# Reading an antibody interface with a Bacilli HMA domain-containing protein

Our target was an HMA domain-containing protein from Bacilli: MAEETIFVNDATSEKPIQEIERLLHQLDGIERVLLDTSDGEIKVEFDDEKISIEQIVNTLKQHNFC

Our starting binder was an antibody Fv: VH: EVQLVQSGAEVKKPGASVKVSCKASGYNFDVHIIHWVRQAPGQGLEWIGGIFPAFGTTKYRQKFQGRVTMTADTSTSTVYMELSSLRSEDTAVYYCARDGGRSSSSDDNEILGVWGQGTLVTVSS VL: DVQVTQSPSSLSASVGDRVTITCRSSQSLLSSSGRNLLSWYLHKPGKAPQLLIYEGSNRASGVPDRFSGSGSGTDFTLTISSLQPEDFATYYCMQDYSTPFTFGQGTKVEIK

Co-folded model of the target and the binder:
């Protein structure tokens, strides 16, 4: 079990933060997604035996959240 | 072994800029935030900001917004903090520190668990 | 911004004494995952800060067991059960609940 923090752009109109949570929860191994909409800070709790932080970051890149 | 090694001390005049480097090793640089914290003489610790290297996304304390720029070079595993329009009040030791996250499989996954050695920046008129 | 305030600002103690330092946050630091996003650091002149406690109560790797953290939400305590000569330092709490991250003003512990 792991938790990592990611900074995203704080322009929420360009990147609806709710889409990040829904997208990540579709991935096998994601336990919790903690969004701080005021900061643009995302904390992701995941089973690192099932998914890596690199896969999470790549998923966000593929969906234009960075 | 996770390490952060910073560039050497700097002496600057008011109005100049300084760029401090922080080279990381021993972990996946791209996916852990590097924070910058300073301590001026006789003062407490002050968070300046941080950078997520894979995206190049940054957060800065508002008082530094417009004067600080953080960048990351993933090919060399190095972050840089540039502070412009220096004043005597910017005299401080500047530290980088790694946001390690949390993992049950790693010993050094703590918020600000690993720090660079510090870089003294002296601004004198 | 979330503010954290330490008490006391300084203290003097003898080797072997039990020392307590408190940190109070302007809002709850308890994340939705149930983690207290508060950490404690030891800082000596000329050295980088050293993490002692993370997530309110977890001792960092290599930190002696005389250091313990307790509390939840808004009120947190760092305890040194038996003060040693090497423990003279300034101690800081920090919140990482939201940016900007903020430190307490520090508590200077002096050894007699």
């Amino acid at each position: 079990m792991a938790e990592e923090t990611i900074f995203v752009n704080d322009a929420t109109s360009e990147k609806p933060i709710q889409e990040i949570e829904r997208l990540l929860h579709q991935l096998d191994g994601i336990e919790r997604v903690l969004l701080d909409t005021s900061d643009g800070e995302i904390k992701v709790e995941f089973d690192d035996e099932k998914i890596s932080i690199e896969q999470i970051v790549n998923t966000l890149k593929q969906h234009n959240f960075c | 072994e996770v390490q952060l090694v910073q560039s050497g001390a700097e002496v600057k005049k008011p109005g100049a800029s300084v760029k401090v480097s922080c080279k990381a090793s021993g972990y996946n640089f791209d996916v852990h935030i590097i924070h910058w914290v300073r301590q001026a003489p006789g003062q407490g610790l002050e968070w300046i900001g941080g950078i997520f290297p894979a995206f190049g996304t940054t957060k800065y304390r508002q008082k530094f917004q417009g004067r600080v720029t953080m960048t990351a070079d993933t090919s060399t595993s190095t972050v840089y903090m540039e502070l412009s329009s220096l004043r005597s009040e910017d005299t401080a030791v500047y530290y980088c520190a790694r946001d390690g996250g949390r993992s049950s499989s790693s010993d050094d996954n703590e918020i600000l668990g690993v720090w660079g050695q510090g870089t003294l920046v002296t601004v004198s008129s | 911004d979330v503010q954290v305030t330490q008490s006391p600002s300084s203290l003097s103690a003898s080797v072997g004494d039990r020392v307590t330092i408190t940190c109070r946050s302007s809002q709850s630091l308890l994340s939705s995952s149930g983690r207290n996003l508060l950490s404690w650091y030891l800082h000596k002149p000329g050295k980088a800060p050293q993490l002692l406690i993370y997530e309110g109560s977890n001792r960092a790797s290599g930190v002696p067991d005389r250091f313990s953290g307790s509390g939840s939400g808004t009120d947190f305590t760092l305890t040194i059960s038996s003060l040693q000569p090497e423990d003279f330092a300034t101690y800081y709490c920090m919140q990482d609940y939201s940016t900007p991250f903020t430190f307490g003003q520090g508590t200077k512990v002096e050894i007699k």

The site centred on a target strand carrying E3, E4, T5, I6 and F7. On one side lay a helix presenting I53, E54, V57, L60 and K61. Elsewhere the rim was mostly acidic, with D39, E41, E45 and D48 alongside the basic R32 and K43.

Binder residues carry the prefix VH or VL, and bare residues belong to the target. Numbering is sequential along each chain. All structures and binding effects here were predicted by computation, not found by experiment.

At the outset, CDR-H1 and CDR-H2 covered the strand and helix, CDR-H3 reached the target's N-terminus, and VL met D39 and E45. Each mutant was made from, and compared with, the best design so far, which we will call the incumbent.

## VL S33T and VL R35Y

With VL S33T and VL R35Y, the mutant was expected to bind about as well as the start. VL R35 had formed a salt bridge with E45, whereas the tyrosine found no lasting partner. VL T33, a methyl group larger than serine, settled against E45. Either that compensated or the salt bridge was worth little. The starting design remained the incumbent.

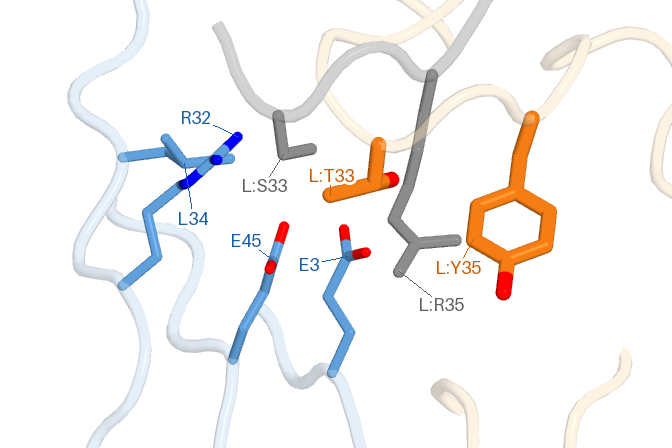
VL S33T and VL R35Y near E3, R32, L34 and E45, with old side chains in gray, new ones in orange and target residues in blue. Only one of the repeated predictions is pictured each time, with dashes for its possible hydrogen bonds; the description keeps to bonds found in a majority of the models.

## VH D99H and VL D96H

Combining VH D99H with VL D96H gave what was expected to be a much stronger binder. Both aspartates had only grazed the target. Now VH H99 lay against T5 and hydrogen-bonded to it, while the backbones of VL H96 and VL Y97 bonded to K43. Further hydrogen bonds joined VH S106 to E4 and VL S33 to E45, although those from VH R102 to E3 and VH S103 to D48 disappeared.

Shedding negative charge opposite an acidic target plausibly helped, but we cannot divide the credit between the substitutions. Both were carried forward in the new incumbent.

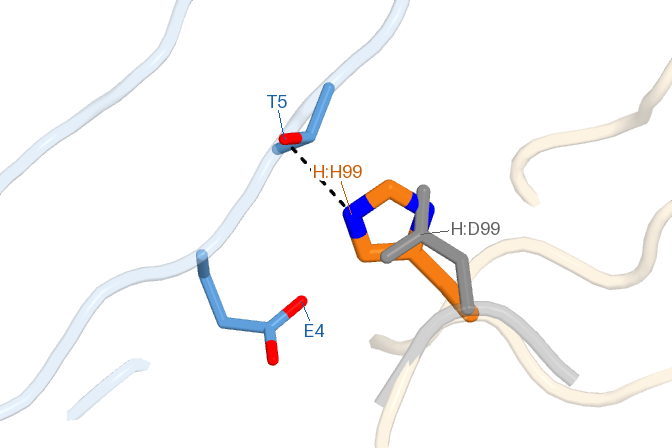
VH D99H beside target E4 and T5.

## VH T57V and VL S33T

A weaker binder was expected from VH T57V with VL S33T. Valine has threonine's shape without its hydroxyl, so VH V57 still rested on F7, V8 and N9 but could not hydrogen-bond to the F7 backbone. VL T33 stayed against R32 without serine's bond to E45. VH K59 also lost its packing against D39, and VL Y97 its bond to K43. Preserving shape was apparently not enough, and the incumbent stayed.

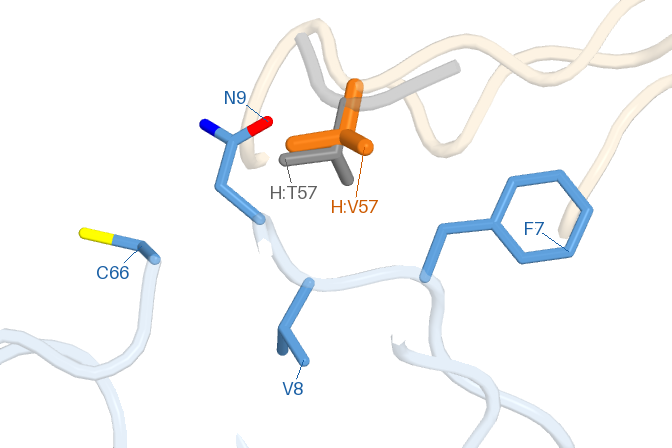
VH T57V among target F7, V8, N9 and C66.

## VL T99H and VL F101K

The mutant carrying VL T99H and VL F101K was expected to be a weaker binder and was set aside. VL K101 gained salt bridges to D39 and E41, where phenylalanine had hardly reached E41. However, VL H99 merely leaned on D39, giving up threonine's hydrogen bond. The bonds from VH K59 to D39 and VH H99 to T5 also went, and VH D108, though now bonded to the T5 backbone, approached the similarly charged E4. This rearrangement may have cost more than the salt bridges returned.

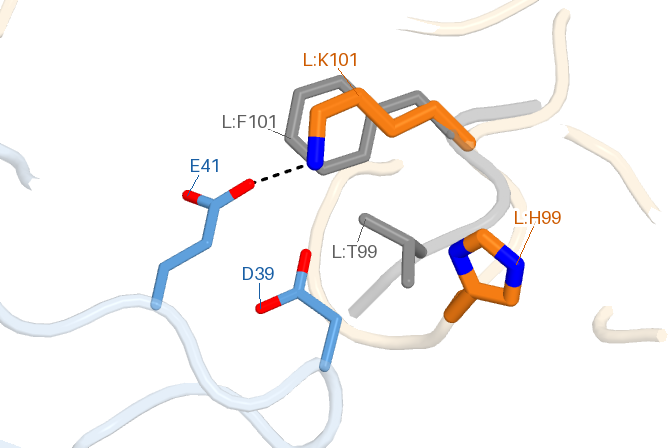
VL T99H and VL F101K near target D39 and E41, with the old binder superimposed on the new pose.

## VH T57V and VL S33E

Paired with VL S33E, VH T57V was expected to make a much weaker binder, so the incumbent held. The losses seen with VH T57V and VL S33T recurred, and VH S106 let go of E4 as well. Since the two mutants differed only at VL position 33, glutamate accounted for the extra penalty. It still touched R32, but probably suffered from the nearby negative charge of E45.

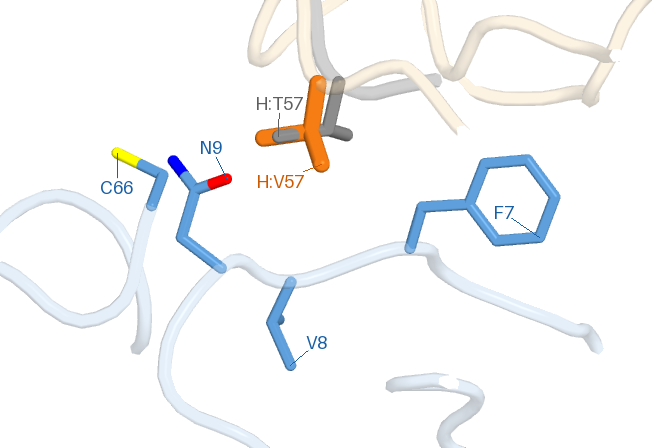
VH T57V with target F7, V8, N9 and C66.

## VH V31N and VH G50Y

Next came VH V31N with VH G50Y, expected to be a far weaker binder and not kept. It could not be placed reliably on the target, so we can reason only from the incumbent. There, VH V31 sat against I53, E54 and V57, a largely hydrophobic patch that would suit asparagine poorly. VH G50 lay at the edge of F7, perhaps with no room for a tyrosine ring.

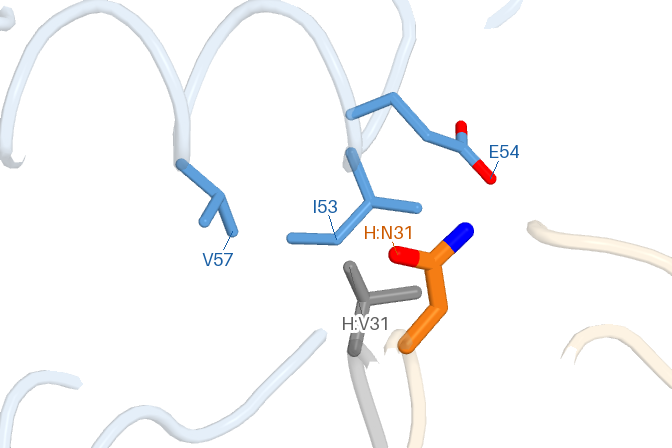
VH V31N overlaid on the incumbent's pose, beside target I53, E54 and V57.

## VH H99D and VH D107Y

For VH H99D with VH D107Y, the expectation was a much weaker binder, and the incumbent stood. No dependable complex emerged. The reversion removed the histidine that had bonded to T5 and restored a negative charge. Replacing VH D107 might have eased repulsion from D48, but it also added bulk. The starting design had docked with VH D99, so the reversion alone may not explain the result.

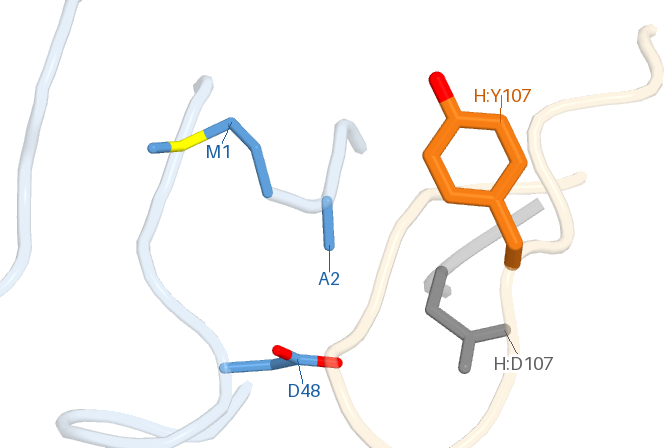
VH D107Y overlaid on the incumbent's pose, near target M1, A2 and D48.

## VH F52M and VH T57M

Together, VH F52M and VH T57M were expected to yield a far weaker binder, whose position on the target remained uncertain. In the incumbent, the VH F52 ring spanned strand and helix through I6, F7 and V57, while VH T57 bonded to the F7 backbone. Flexible methionine offers neither a flat ring nor a hydroxyl, so CDR-H2 probably lost its fit. Neither substitution was retained.

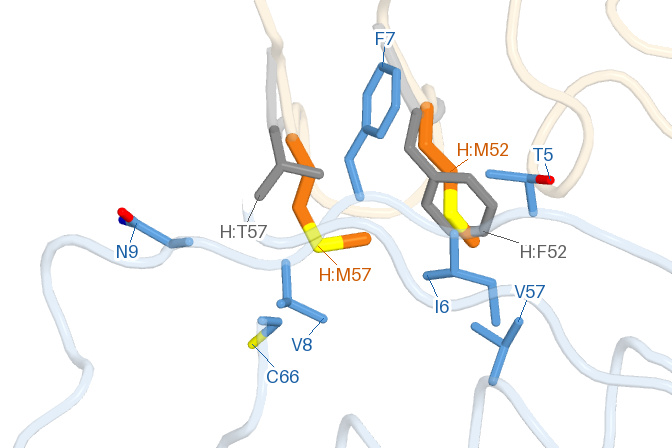
VH F52M and VH T57M overlaid on the incumbent's pose, with target T5 through N9, V57 and C66.

## VH G100R and VH S105R

With VH G100R and VH S105R, the mutant was expected to be a stronger binder, and it became the incumbent. Neither old residue had engaged the target. Even afterwards, VH R100 only brushed E4, and VH R105 had no persistent partner.

Their neighbours changed more. The backbones of VH G101, VH R102 and VH S104 gained hydrogen bonds to E4, E3 and D48, respectively. Meanwhile, VH H99 lost its bond to T5, VH S106 its bond to E4, and VL S33 its packing against R32. Direct arginine contacts did not explain the gain, which may have reflected a reshaped CDR-H3 or longer-range attraction to the acidic surface.

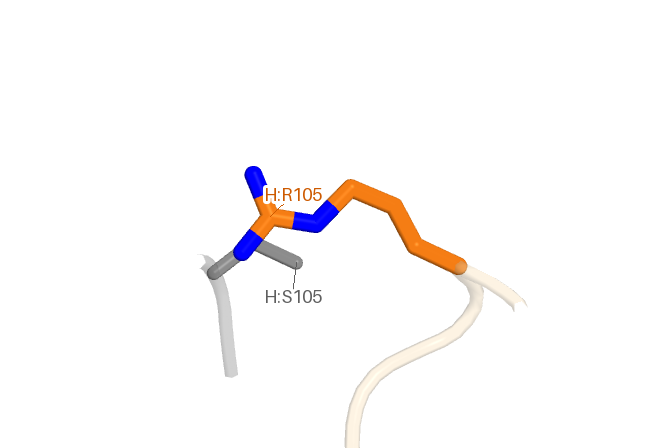
VH S105R, with the old binder superimposed on the new pose and no target residue near enough to draw.

## VH H99R and VL Y97K

Adding VH H99R and VL Y97K was expected to produce a much weaker binder, and both were dropped. VH R99 exchanged histidine's packing against T5 for a salt bridge with E4. VL K97 lost the backbone bond that tyrosine had made to K43, itself positively charged. The newly gained CDR-H3 backbone bonds all vanished too. Positive charge, it seemed, was useful only where the loops could accommodate it.

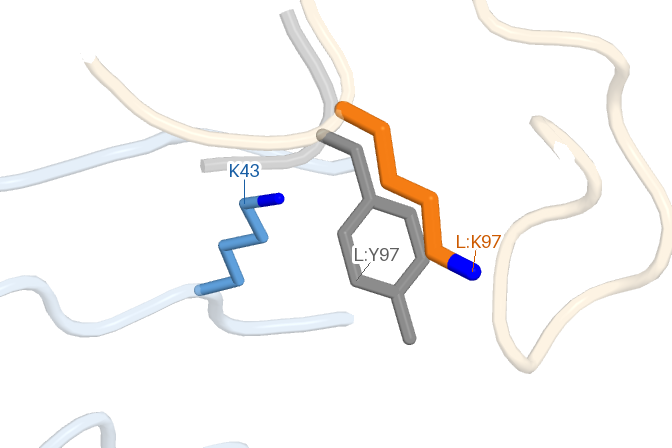
VL Y97K beside target K43.

## VH K59W and VL S32W

A far weaker binder was expected when VH K59W accompanied VL S32W, leaving the incumbent in place. No trustworthy binding geometry was found. VH K59 had lain along F7, D39 and G40, forming a salt bridge with D10 and a hydrogen bond to the D39 backbone. Tryptophan could hardly reproduce that combination of slender chain and charged tip. At VL position 32, it may also have crowded R32, where serine had fitted.

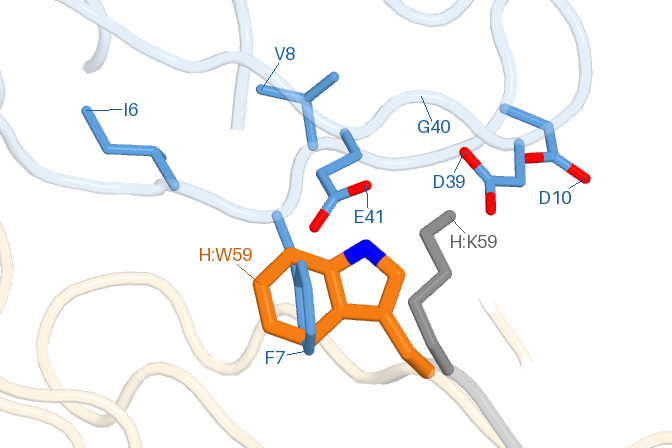
VH K59W overlaid on the incumbent's pose, with target residues including F7, D10, D39 and G40.

## VH V31F and VH G50D

The VH V31F and VH G50D mutant was expected to be a much weaker binder and was discarded. Its placement was too uncertain to reveal new contacts. Phenylalanine may have been too large for valine's seat on I53, E54 and V57, while aspartate may have buried a charge beside F7. These positions again changed together, so neither could be blamed individually.

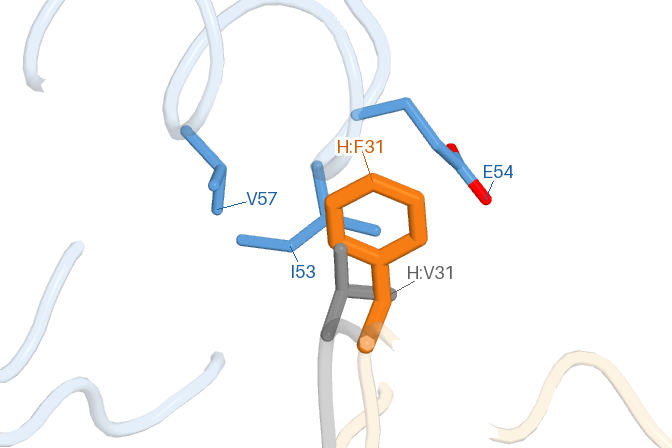
VH V31F overlaid on the incumbent's pose, against target I53, E54 and V57.

## VL S32G and VL R35N

VL S32G with VL R35N left expected binding essentially unchanged, and the incumbent remained. Glycine largely gave up serine's contact with R32, while VL position 35 went from skimming E3 to skimming E45. Elsewhere, VH R102 gained packing against E3 and a salt bridge with E45, and VL L37 met K43. This edge of CDR-L1 appeared forgiving, perhaps because other residues could compensate.

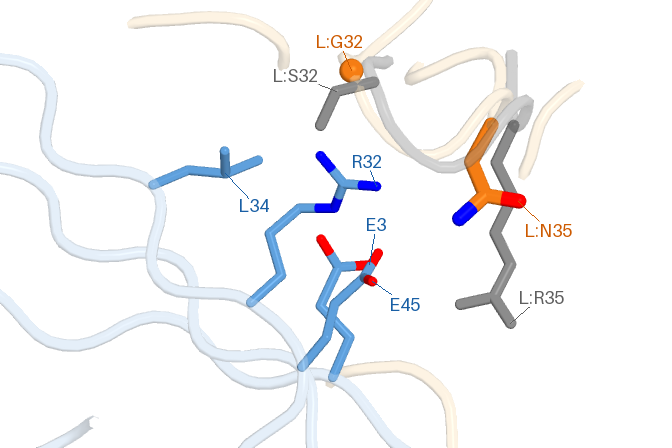
VL S32G and VL R35N near target E3, R32, L34 and E45.

## VH F52I and VH R102W

Introducing VH F52I and VH R102W was expected to make a far weaker binder, with no convincing docked arrangement. Branched isoleucine may have filled the space between I6, F7 and V57 less well than the ring. VH R102 had bonded to E3 through its backbone, which tryptophan also possesses, but the bulkier, uncharged side chain could have unsettled the loop. The incumbent was retained.

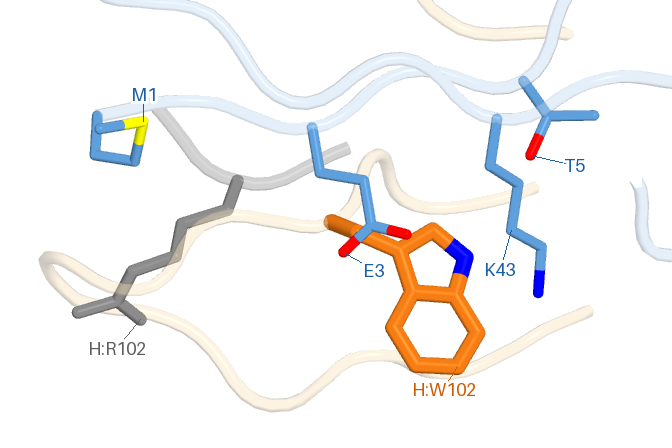
VH R102W with target M1, E3, T5 and K43.

## VH T58V and VL S33A

Neither a stronger nor a weaker binder was expected from VH T58V with VL S33A, and they were not adopted. VH position 58 stayed marginal to F7. Alanine removed the hydrogen bond from VL S33 to E45, but VL R35 formed a salt bridge there instead, while VL E55 drew near the like-charged E3. The serine's bond thus looked replaceable, hinting that VH T57V had mattered more than VL S33T in their earlier pairing.

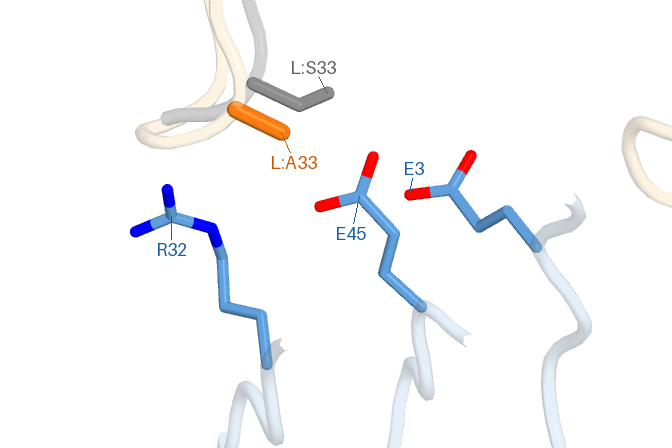
VL S33A near target E3, R32 and E45.

## VH F52M and VL S32K

The mutant with VH F52M and VL S32K was expected to be a weaker binder and did not displace the incumbent. VH M52 kept I6 but lost F7 and V57, and VL K32 touched L34 where serine had touched R32. VH I33 picked up I6, but VH K59 no longer lay against D39, and VL E55 approached E3. Losing the aromatic link between strand and helix was a likely cause, although the lysine could have contributed.

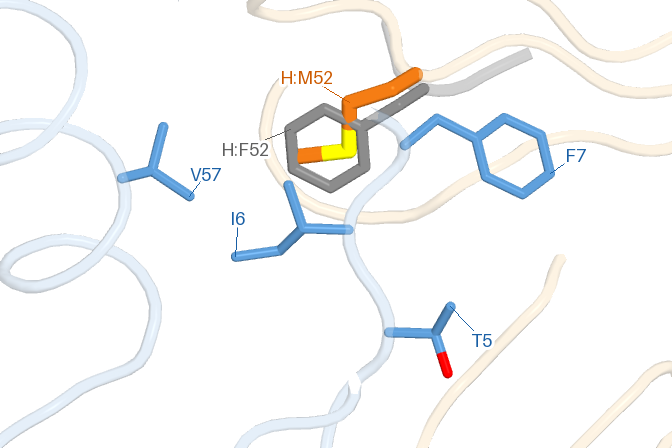
VH F52M among target T5, I6, F7 and V57.

## The resulting design

The best design overall carried VH D99H, VH G100R, VH S105R and VL D96H. Its interface was modelled with confidence, and it was expected to be a much stronger binder than the start.

Its sequence was: VH: EVQLVQSGAEVKKPGASVKVSCKASGYNFDVHIIHWVRQAPGQGLEWIGGIFPAFGTTKYRQKFQGRVTMTADTSTSTVYMELSSLRSEDTAVYYCARHRGRSSRSDDNEILGVWGQGTLVTVSS VL: DVQVTQSPSSLSASVGDRVTITCRSSQSLLSSSGRNLLSWYLHKPGKAPQLLIYEGSNRASGVPDRFSGSGSGTDFTLTISSLQPEDFATYYCMQHYSTPFTFGQGTKVEIK

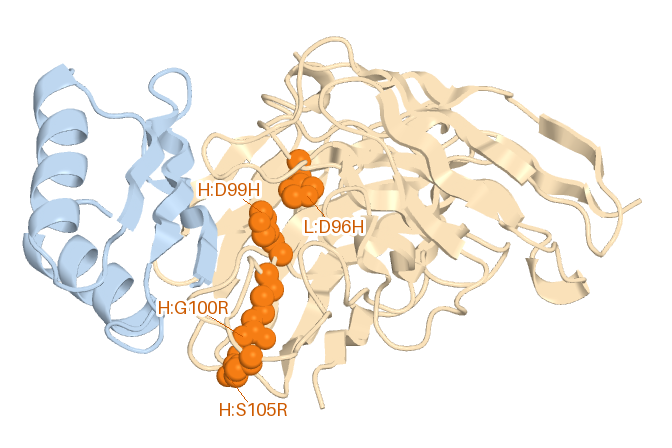
The whole final complex, with the target in pale blue, the binder in pale orange and side chains that differ from the start as orange spheres.

## What this target wants from a binder

The predictions favored a hydrophobic core over the strand and helix: compact VH V31, aromatic VH F52 and little bulk at VH position 50. VH I33 and VH F55 also belonged to that core, though neither was varied. Beside it, they favored a hydroxyl at VH position 57 for the F7 backbone, and a lysine at VH position 59 for D10 and D39.

Around the core, they favored histidine over aspartate at VH position 99 and VL position 96, and arginines at VH positions 100 and 105, each supported as a pair. CDR-H3 did best with its backbone bonded to E3, E4 and D48, while CDR-L1 tolerated several neutral replacements.

The changes to avoid, by these predictions, were glutamate near E45, reshaped side chains in the core, and new salt bridges bought at the expense of existing hydrogen bonds.